# Shaping a nanobody against a DUF371 protein

The nanobody studied here covers a largely hydrophobic patch on a DUF371 domain-containing protein from Thermofilaceae, where the first strand of the chain lies beside a helix near its end. Every structure and every effect on binding described here is a computed prediction, and nothing was tested at the bench.

The target's sequence is: MQSIVAVEKLKAFGHPNVKAFHATTLEITRDNDLTPRGDCILAVSATKAAFDLSNDLKDSLRRGDWLVMILAIPGTNLYDYVIARGSCNLTFTDRRSLVVRKSDYIDGRTIAVKSTKAAKDIKREIISMLRNPYVQLDVILITMSSQIELNDSIIRLLLAKFL

The starting nanobody, of 124 residues, is: EVQLVESGGGLVRAGGSLRLSCAASLRGVTDGGFEMGWFRQDPGKEREFVAAILWYFNYPSYPDSVKGRFTISKDNARNAVYLQMNNLKPEDTAVYYCAVDLRLSPDYNLFQYWGQGTQVTVSS

Predicted structure:
């Protein structure tokens, strides 16, 4: 039985240097600048970093709950999603960025591990739009207490309710 | 075809508790992609959102006026929702309606299907 524990929304924006080629990491940053070296970063000028997430979301992820991260471009039908796992070792101490990783590695930016997708796995059409600094990315973070069975129909329900 | 039957209303003293039930016939709706909940209305006023649960995800929503006092829950086997109302106040007096929305509208005023209502009266 799937059960949503916490829902959190944030937004971020494109940048001309968005490449999103990193094979194991996906990052969204509050910084407003991005060099070509930042190949895990999807979007900049984010409204929240790891530190800024609500206590309910942090507590859920520290219990090892599942994370669904939905990435959507407002005014379009473009979206993608990422499934990952929380960990009791998550600290949420970083004030600049949040990161989801395919590996188990945790630092202060890390909000989830064992991700199904990293930056290179996000739909290229979304990445192409995010090279425009005026394009907004809506990010929905959803934690669930049980193993997730997700498909496009289920993600569309989440988008309809929470965006 | 959607049919909703409420029960559990009645008279209770302030500070007391009541539990409302709503059984739904949701023929032709199989994927859990709906929201079901409770609204209330005093005579001459617009109806007020009280609680809803996003069915597939078992995710509840409440307005500030009842948060912490009211709890919505569901029973998948019976296609039923329950509203546990604790610490009741005279201002909670109203007709309570069960409702279902199959479109997942973000606007609670746009719920599609409604029951007949059950009276809750909270005496001081």
């Amino acid at each position: 039985m799937q059960s949503i524990v916490a829902v959190e929304k944030l937004k971020a924006f494109g940048h001309p240097n968005v490449k999103a080629f990193h094979a194991t990491t996906l990052e969204i940053t509050r910084d407003n600048d991005l060099t070509p070296r930042g190949d895990c970063i999807l979007a900049v000028s984010a409204t929240k970093a790891a530190f800024d997430l609500s206590n309910d979301l942090k507590d859920s992820l520290r219990r090892g709950d599942w994370l669904v991260m939905i990435l959507a471009i407002p005014g379009t039908n473009l979206y993608d999603y990422v499934i990952a796992r929380g960990s009791c070792n998550l600290t949420f101490t970083d004030r600049r960025s949040l990161v989801v990783r395919k590996s188990d590695y945790i630092d202060g930016r890390t909000i989830a591990v064992k991700s199904t997708k990293a930056a290179k796995d996000i739909k290229r059409e979304i990445i192409s739009m995010l090279r425009n600094p005026y394009v907004q990315l809506d990010v929905i973070l959803i934690t669930m207490s049980s193993q997730i069975e997700l498909n496009d129909s289920i993600i569309r329900l989440l988008l309809a309710k929470f965006l | 075809e959607v049919q909703l039957v409420e029960s559990g209303g009645g008279l209770v003293r302030a500070g007391g508790s009541l539990r409302l039930s709503c059984a739904a016939s949701l023929r032709g709706v199989t994927d859990g992609g709906f929201e079901m909940g409770w609204f209330r209305q005093d005579p001459g006023k617009e109806r007020e959102f009280v609680a809803a649960i996003l069915w597939y995800f078992n995710y509840p929503s409440y307005p500030d006026s009842v948060k912490g006092r009211f709890t919505i829950s569901k029973d998948n086997a019976r296609n039923a929702v329950y509203l546990q109302m604790n610490n009741l106040k005279p201002e909670d007096t109203a007709v309570y309606y069960c409702a279902v929305d199959l479109r997942l509208s973000p606007d609670y005023n746009l719920f599609q299907y409604w029951g007949q209502g059950t009276q809750v009266t909270v005496s001081s």

Residues are numbered consecutively along each chain, without an antibody numbering scheme. All substitutions are in the nanobody's binding loops, CDR1, CDR2 and CDR3. Each design is built on and compared with the current lead, which at first is the starting sequence.

## L54Y/Y108D

What happens with a tyrosine at 54 in CDR2 and an aspartate at 108 in CDR3? The pair is predicted to weaken binding and is dropped. In the lead, L54 rests against target K161 and F162, and Y108 hydrogen-bonds to that same lysine. Aspartate might seem a natural partner for lysine, but it has far less reach than tyrosine, while Y54 adds bulk. The variant cannot be placed reliably on the target, so neither explanation can be checked.

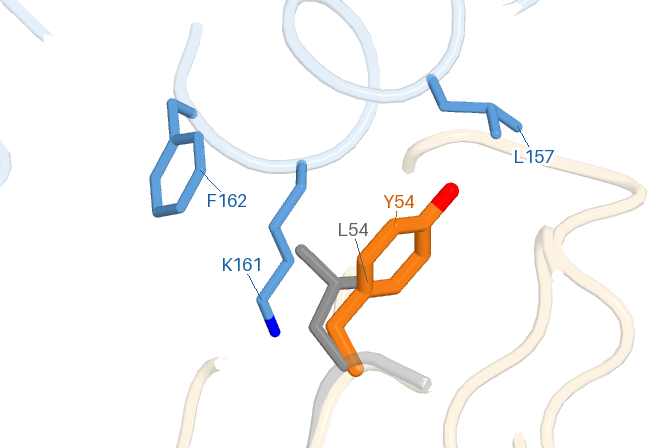
L54Y is overlaid on the lead's pose, with the old side chain gray, the new one orange, and target L157, K161 and F162 blue. Each close-up shows one of several predicted models, with close polar atoms joined by dashes; the discussion ignores those that don't recur across predictions.

## F57Y/Y59N

How does CDR2 respond to two more polar side chains? This design is expected to be a weaker binder. The lead's F57 forms a backbone hydrogen bond with target I4 and nestles among target I4, M144, I154 and L158, while Y59 covers target I4, V7 and F162. No trustworthy pose emerges for the variant. Adding a hydroxyl and trading a ring for an amide may both suit these greasy surfaces poorly.

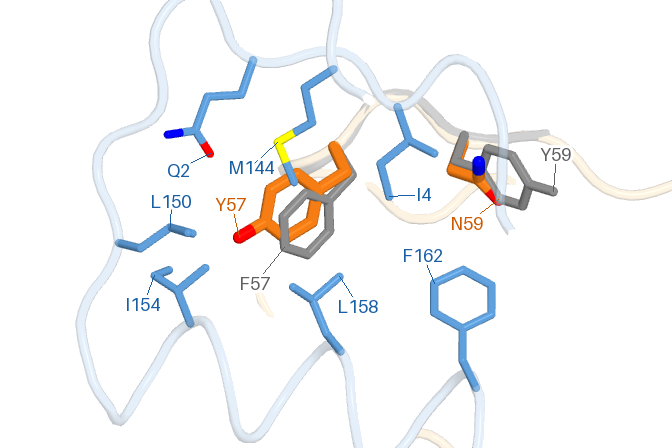
F57Y/Y59N is overlaid on the lead's pose near target I4, M144, I154, L158 and F162.

## F57L/L104P

What about leucine at 57 in CDR2, with proline at 104 in CDR3? Together they are predicted to strengthen binding greatly, and this becomes the current lead. The smaller L57 keeps the packing on target I4 and L158, and P104 meets target L157 as the leucine did.

New contacts appear nearby. The nanobody's N58 hydrogen-bonds to the backbone of target M1, while the S105 backbone bonds to target K161 and P106 leans on it. Proline restricts the backbone and may hold CDR3 in a useful shape, though this design cannot divide the credit between its substitutions.

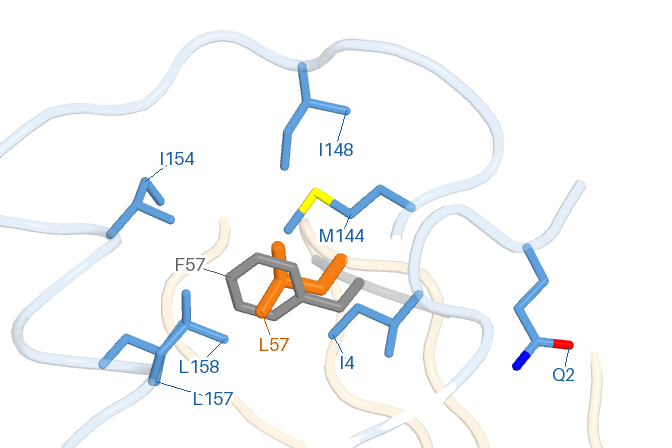
F57L is shown among target I4, M144, I154, L157 and L158.

## G33Y

What follows when a CDR1 glycine becomes tyrosine? The design is expected to be a stronger binder and takes over as the lead. G33 only grazes target L157, whereas Y33 lies across S153, I154 and L157 on the target helix. The nanobody's E35 also packs against target K161, its salt-bridge partner, although N58 loses its bond to target M1. The ring probably helps by covering helix surface that glycine leaves bare.

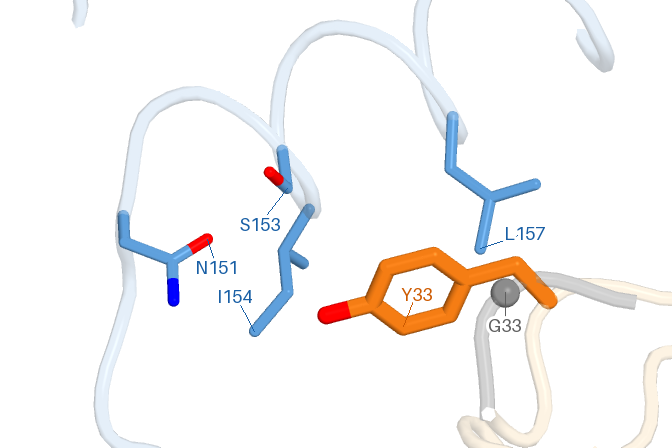
G33Y is shown beside target N151, S153, I154 and L157.

## P106I

Can isoleucine stand in for the CDR3 proline at 106? The result is inferior by the score, so proline stays. P106 sits against target K161, but I106 only brushes target A160, K161 and L163. The nanobody also loses the packing of E35 on target K161 and of L54 on target F162, suggesting that this proline helps seat the surrounding interface.

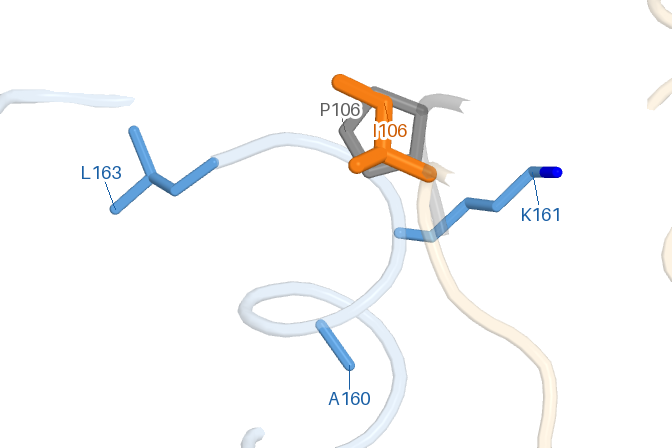
P106I is shown near target A160, K161 and L163.

## P104Q/Y108E

How do glutamine and glutamate fare in CDR3? They are predicted to weaken binding sharply. The substitutions replace the proline lying on target L157 and the tyrosine bonded to target K161, and the complex has no dependable pose. A looser loop or the missing tyrosine could be responsible.

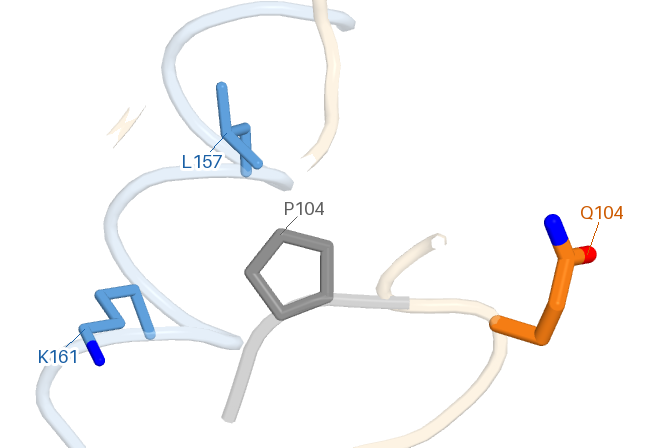
P104Q is overlaid on the lead's pose near target L157 and K161.

## Y56N

What does asparagine do at 56 in CDR2? It is expected to make a weaker binder. Y56 packs on target I154, while N56 just skims target M1 and Q2. The nanobody's N58 gains a hydrogen bond and packing with target S3, but Y33, E35 and L57 lose packing on target S153, K161 and L158, respectively. A small polar group seems a poor fit beside this hydrophobic part of the helix.

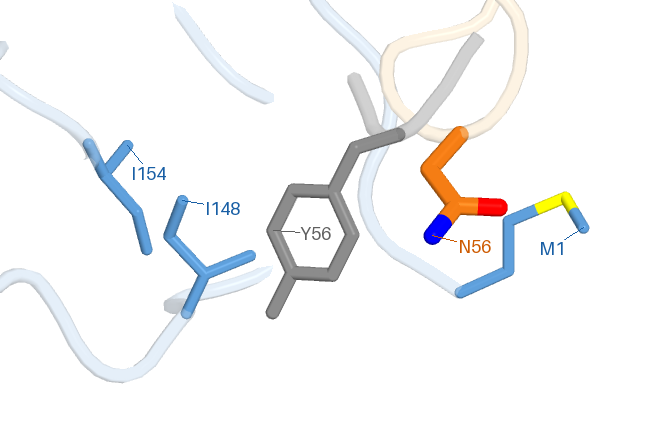
Y56N is shown with target M1, I148 and I154.

## R103S

Does swapping a CDR3 arginine for serine matter? Predicted binding is about the same, and the lead keeps R103. Neither side chain makes a lasting contact with the target, which fits the outcome. The nanobody's N58 regains its bond to the backbone of target M1, without evident benefit.

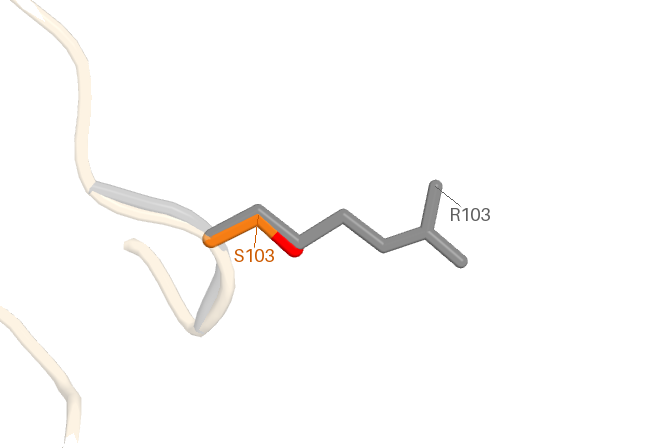
R103S is shown with no target residue close enough to draw.

## F34Y

And what of an extra hydroxyl at 34 in CDR1? The score is essentially unchanged, and F34 is retained. Although both of its neighbors in the nanobody touch the target, neither ring at 34 does so consistently.

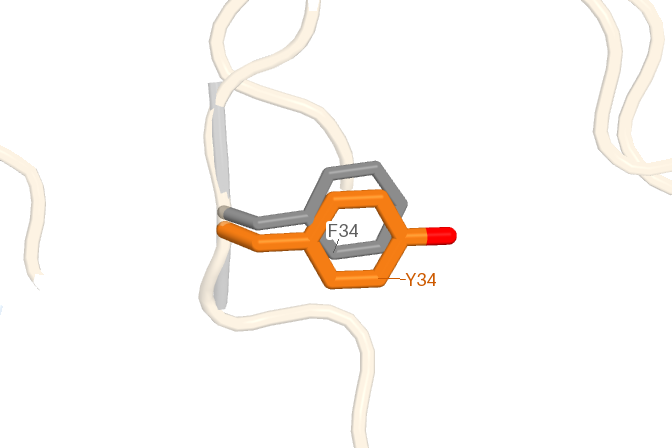
F34Y is shown, with the target too distant for any of its residues to appear.

## P104L

What if position 104 in CDR3 returns to its original leucine? The design is expected to be a much weaker binder. L104 touches target S153 as well as L157, but the whole pose shifts. The nanobody's L54 picks up target L157, and Y56 packs on target E149 and bonds to its backbone. Meanwhile, Y33 loses target S153 and L157, and E35 stops packing on target K161.

This single substitution shows that the lead's predicted binding depends on P104, probably for loop shape, since both residues can reach target L157.

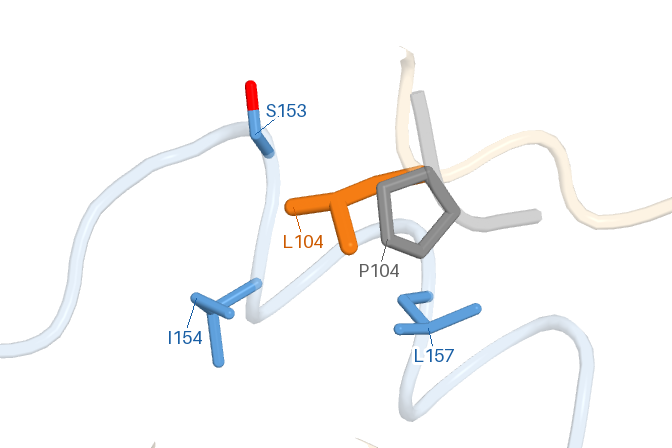
P104L is shown near target S153, I154 and L157, with the old binder overlaid on the new pose.

## S105R/P106M

How does CDR3 take two longer side chains? The design is far inferior by the score and cannot be positioned with confidence. In the lead, both the S105 backbone and the P106 ring engage target K161. Losing the proline may loosen that arrangement, and arginine could be repelled by the lysine.

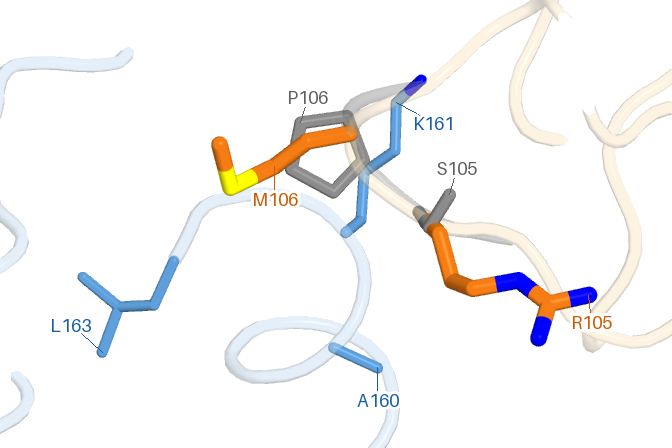
S105R/P106M is overlaid on the lead's pose near target A160, K161 and L163.

## Y33T

Where does threonine at 33 in CDR1 leave the design? It is predicted to weaken binding. T33 keeps target L157 but gives up the tyrosine's contacts with target S153 and I154, and E35 no longer packs on target K161. The nanobody's Y56 and N58 gain bonds to the target backbone at E149 and M1, apparently too little to offset the shorter reach.

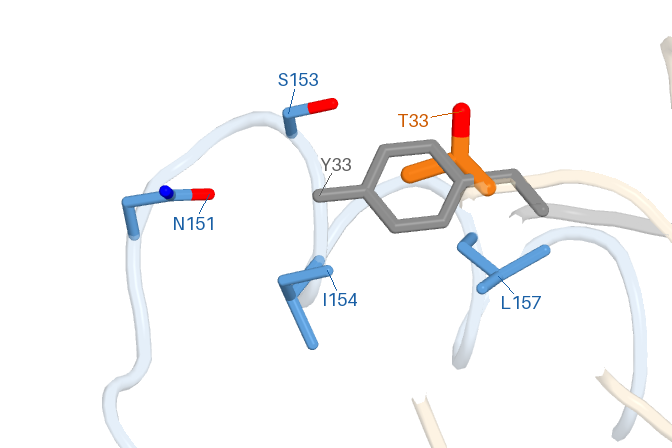
Y33T is shown beside target N151, S153, I154 and L157.

## Y33T/N58D

What if that threonine comes with an aspartate at 58 in CDR2? This design is also expected to be a weaker binder than the lead. T33 again packs only on target L157. D58 settles against target Q2, which N58 only brushes, and the nanobody's P60 joins it. Its D31 bonds to target S153 and Y56 to the backbone of target E149, but E35 and Y59 lose packing on target K161 and V7. Since Y33T alone is unfavorable, the aspartate's own effect is unclear.

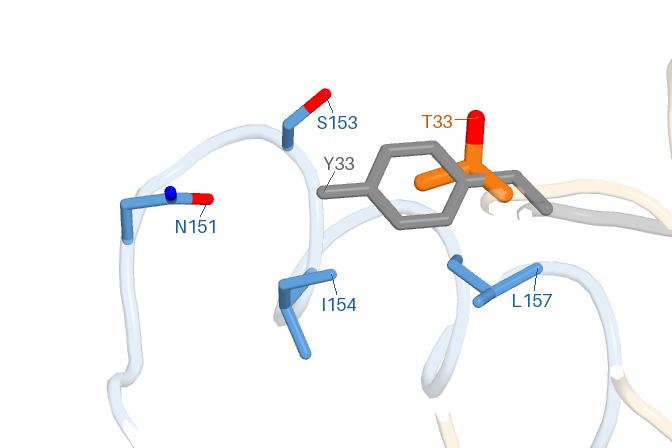
The Y33T substitution of this pair is shown with target N151, S153, I154 and L157.

## Y59P/P106Y

What comes of exchanging tyrosine and proline between CDR2 and CDR3? Binding is predicted to weaken greatly, and no reliable pose is found. The design removes the ring that covers target I4, V7 and F162, along with the proline against target K161. Either loss, or a backbone distorted by P59, could explain the result.

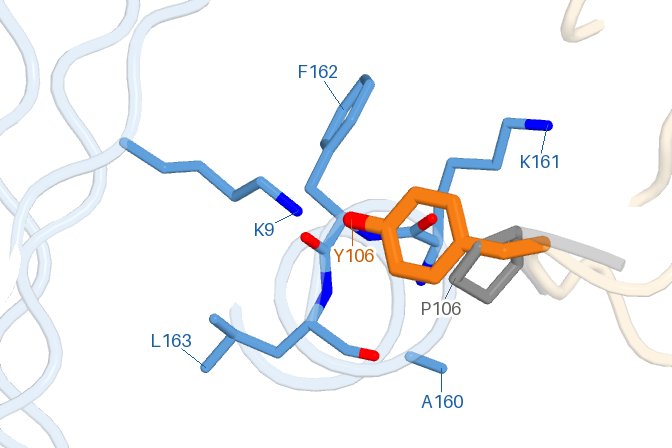
P106Y is overlaid on the lead's pose near target K9, A160, K161, F162 and L163.

## L54F/Y108F

How do phenylalanines perform at 54 in CDR2 and 108 in CDR3? They leave the design much inferior by the score, with its placement uncertain. F54 puts a larger group where leucine meets target F162, and F108 lacks the hydroxyl with which tyrosine can bond to target K161. Crowding and a lost hydrogen bond are both plausible causes.

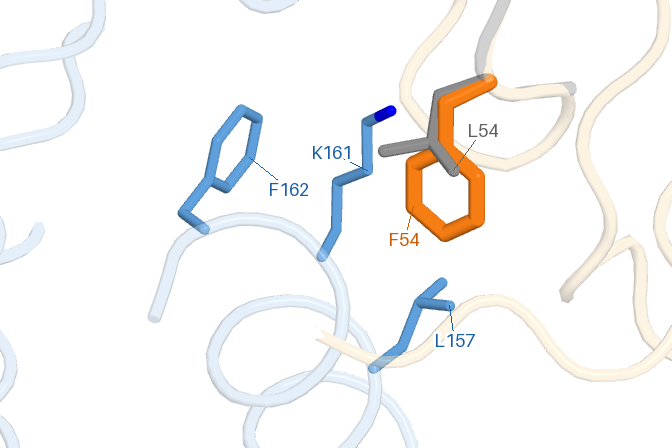
L54F is overlaid on the lead's pose beside target L157, K161 and F162.

## L54M/S105K

What about methionine at 54 in CDR2 and lysine at 105 in CDR3? A much weaker binder is expected. Position 54 trades target F162 for L157 and K161, while K105 packs on target A160 and loses the backbone bond to target K161. The nanobody's S61 gains a bond to that lysine, but E35 and P106 stop packing on it, and Y59 leaves target V7. The rearranged contacts around the target lysine appear to be a poor exchange.

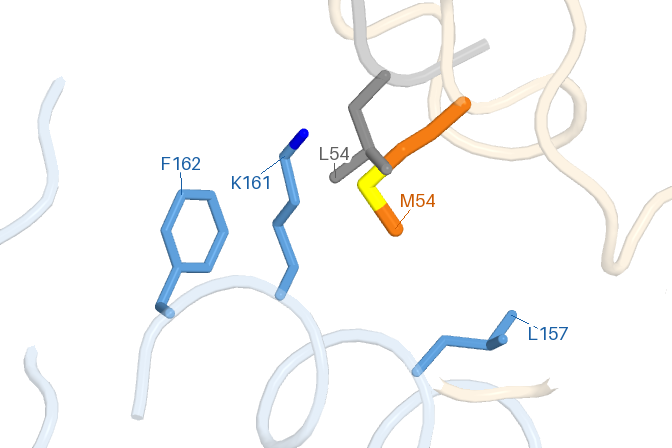
L54M is shown with target L157, K161 and F162.

## E35F/L57V

What is the effect of phenylalanine at 35 in CDR1 and valine at 57 in CDR2? The pair is predicted to weaken binding severely and yields no credible pose. Phenylalanine cannot form the salt bridge that E35 makes with target K161. In the current lead, L57 packs on target Q2, I4 and L158 and shares a backbone hydrogen bond with I4, and valine may be too short to fill that space. Their separate costs are unknown.

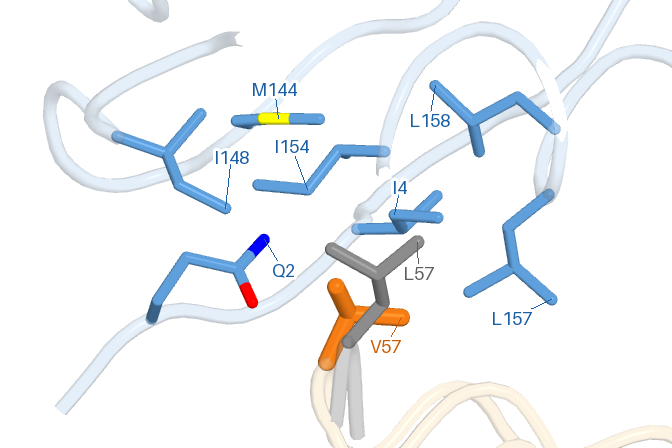
L57V is overlaid on the lead's pose among target Q2, I4, I154, L157 and L158.

## Y33K/Y56L

How do lysine at 33 in CDR1 and leucine at 56 in CDR2 compare with the two tyrosines? The design is superior by the score and becomes the lead. K33 gives up target I154, but packs on target S153 and L157 and adds a hydrogen bond to S153. L56 only lightly touches target Q2, I154 and L157, while N58 gains packing on target S3.

Lysine's long chain may supply the reach that glycine and threonine lack, and leucine remains nonpolar where asparagine does not. Neither substitution is tested alone, so the gain belongs to the pair.

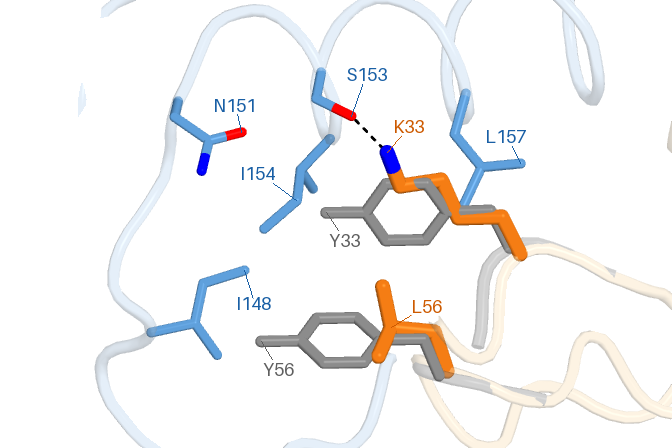
Y33K/Y56L is shown near target I148, N151, S153, I154 and L157.

## The resulting nanobody

The best design overall carries G33K/Y56L/F57L/L104P relative to the start. It is expected to be a much stronger binder, and its interface is modelled with confidence.

Its sequence is: EVQLVESGGGLVRAGGSLRLSCAASLRGVTDGKFEMGWFRQDPGKEREFVAAILWLLNYPSYPDSVKGRFTISKDNARNAVYLQMNNLKPEDTAVYYCAVDLRPSPDYNLFQYWGQGTQVTVSS

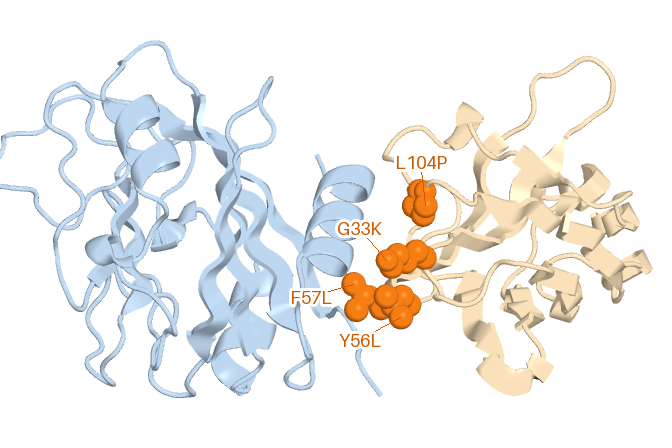
The final complex shows the target in pale blue and the nanobody in pale orange, with side chains that differ from the start as orange spheres.

## What this target wants

The predictions favor hydrophobic coverage from CDR2: leucine at 57 on target I4 and L158, tyrosine at 59 on target I4, V7 and F162, and leucine at 54 on target F162. Hydrogen bonds from the L57 backbone to target I4 and from N58 to target S3 complete this side.

Along the target helix, they favor a side chain at 33 long enough to reach target S153 and L157, either tyrosine or, alongside L56, lysine. Target K161 is the polar hub, held by the nanobody's E35 salt bridge, hydrogen bonds from Y108 and the S105 backbone, and packing from P106.

The clearest things to avoid are replacing the prolines at 104 and 106, a short residue at 33, and asparagine at 56. Designs altering 35, 54, 59, 105 or 108 also fare worse in the predictions, though always with two substitutions at once. The changes tried at 34 and 103, which make no lasting target contact, have little predicted effect.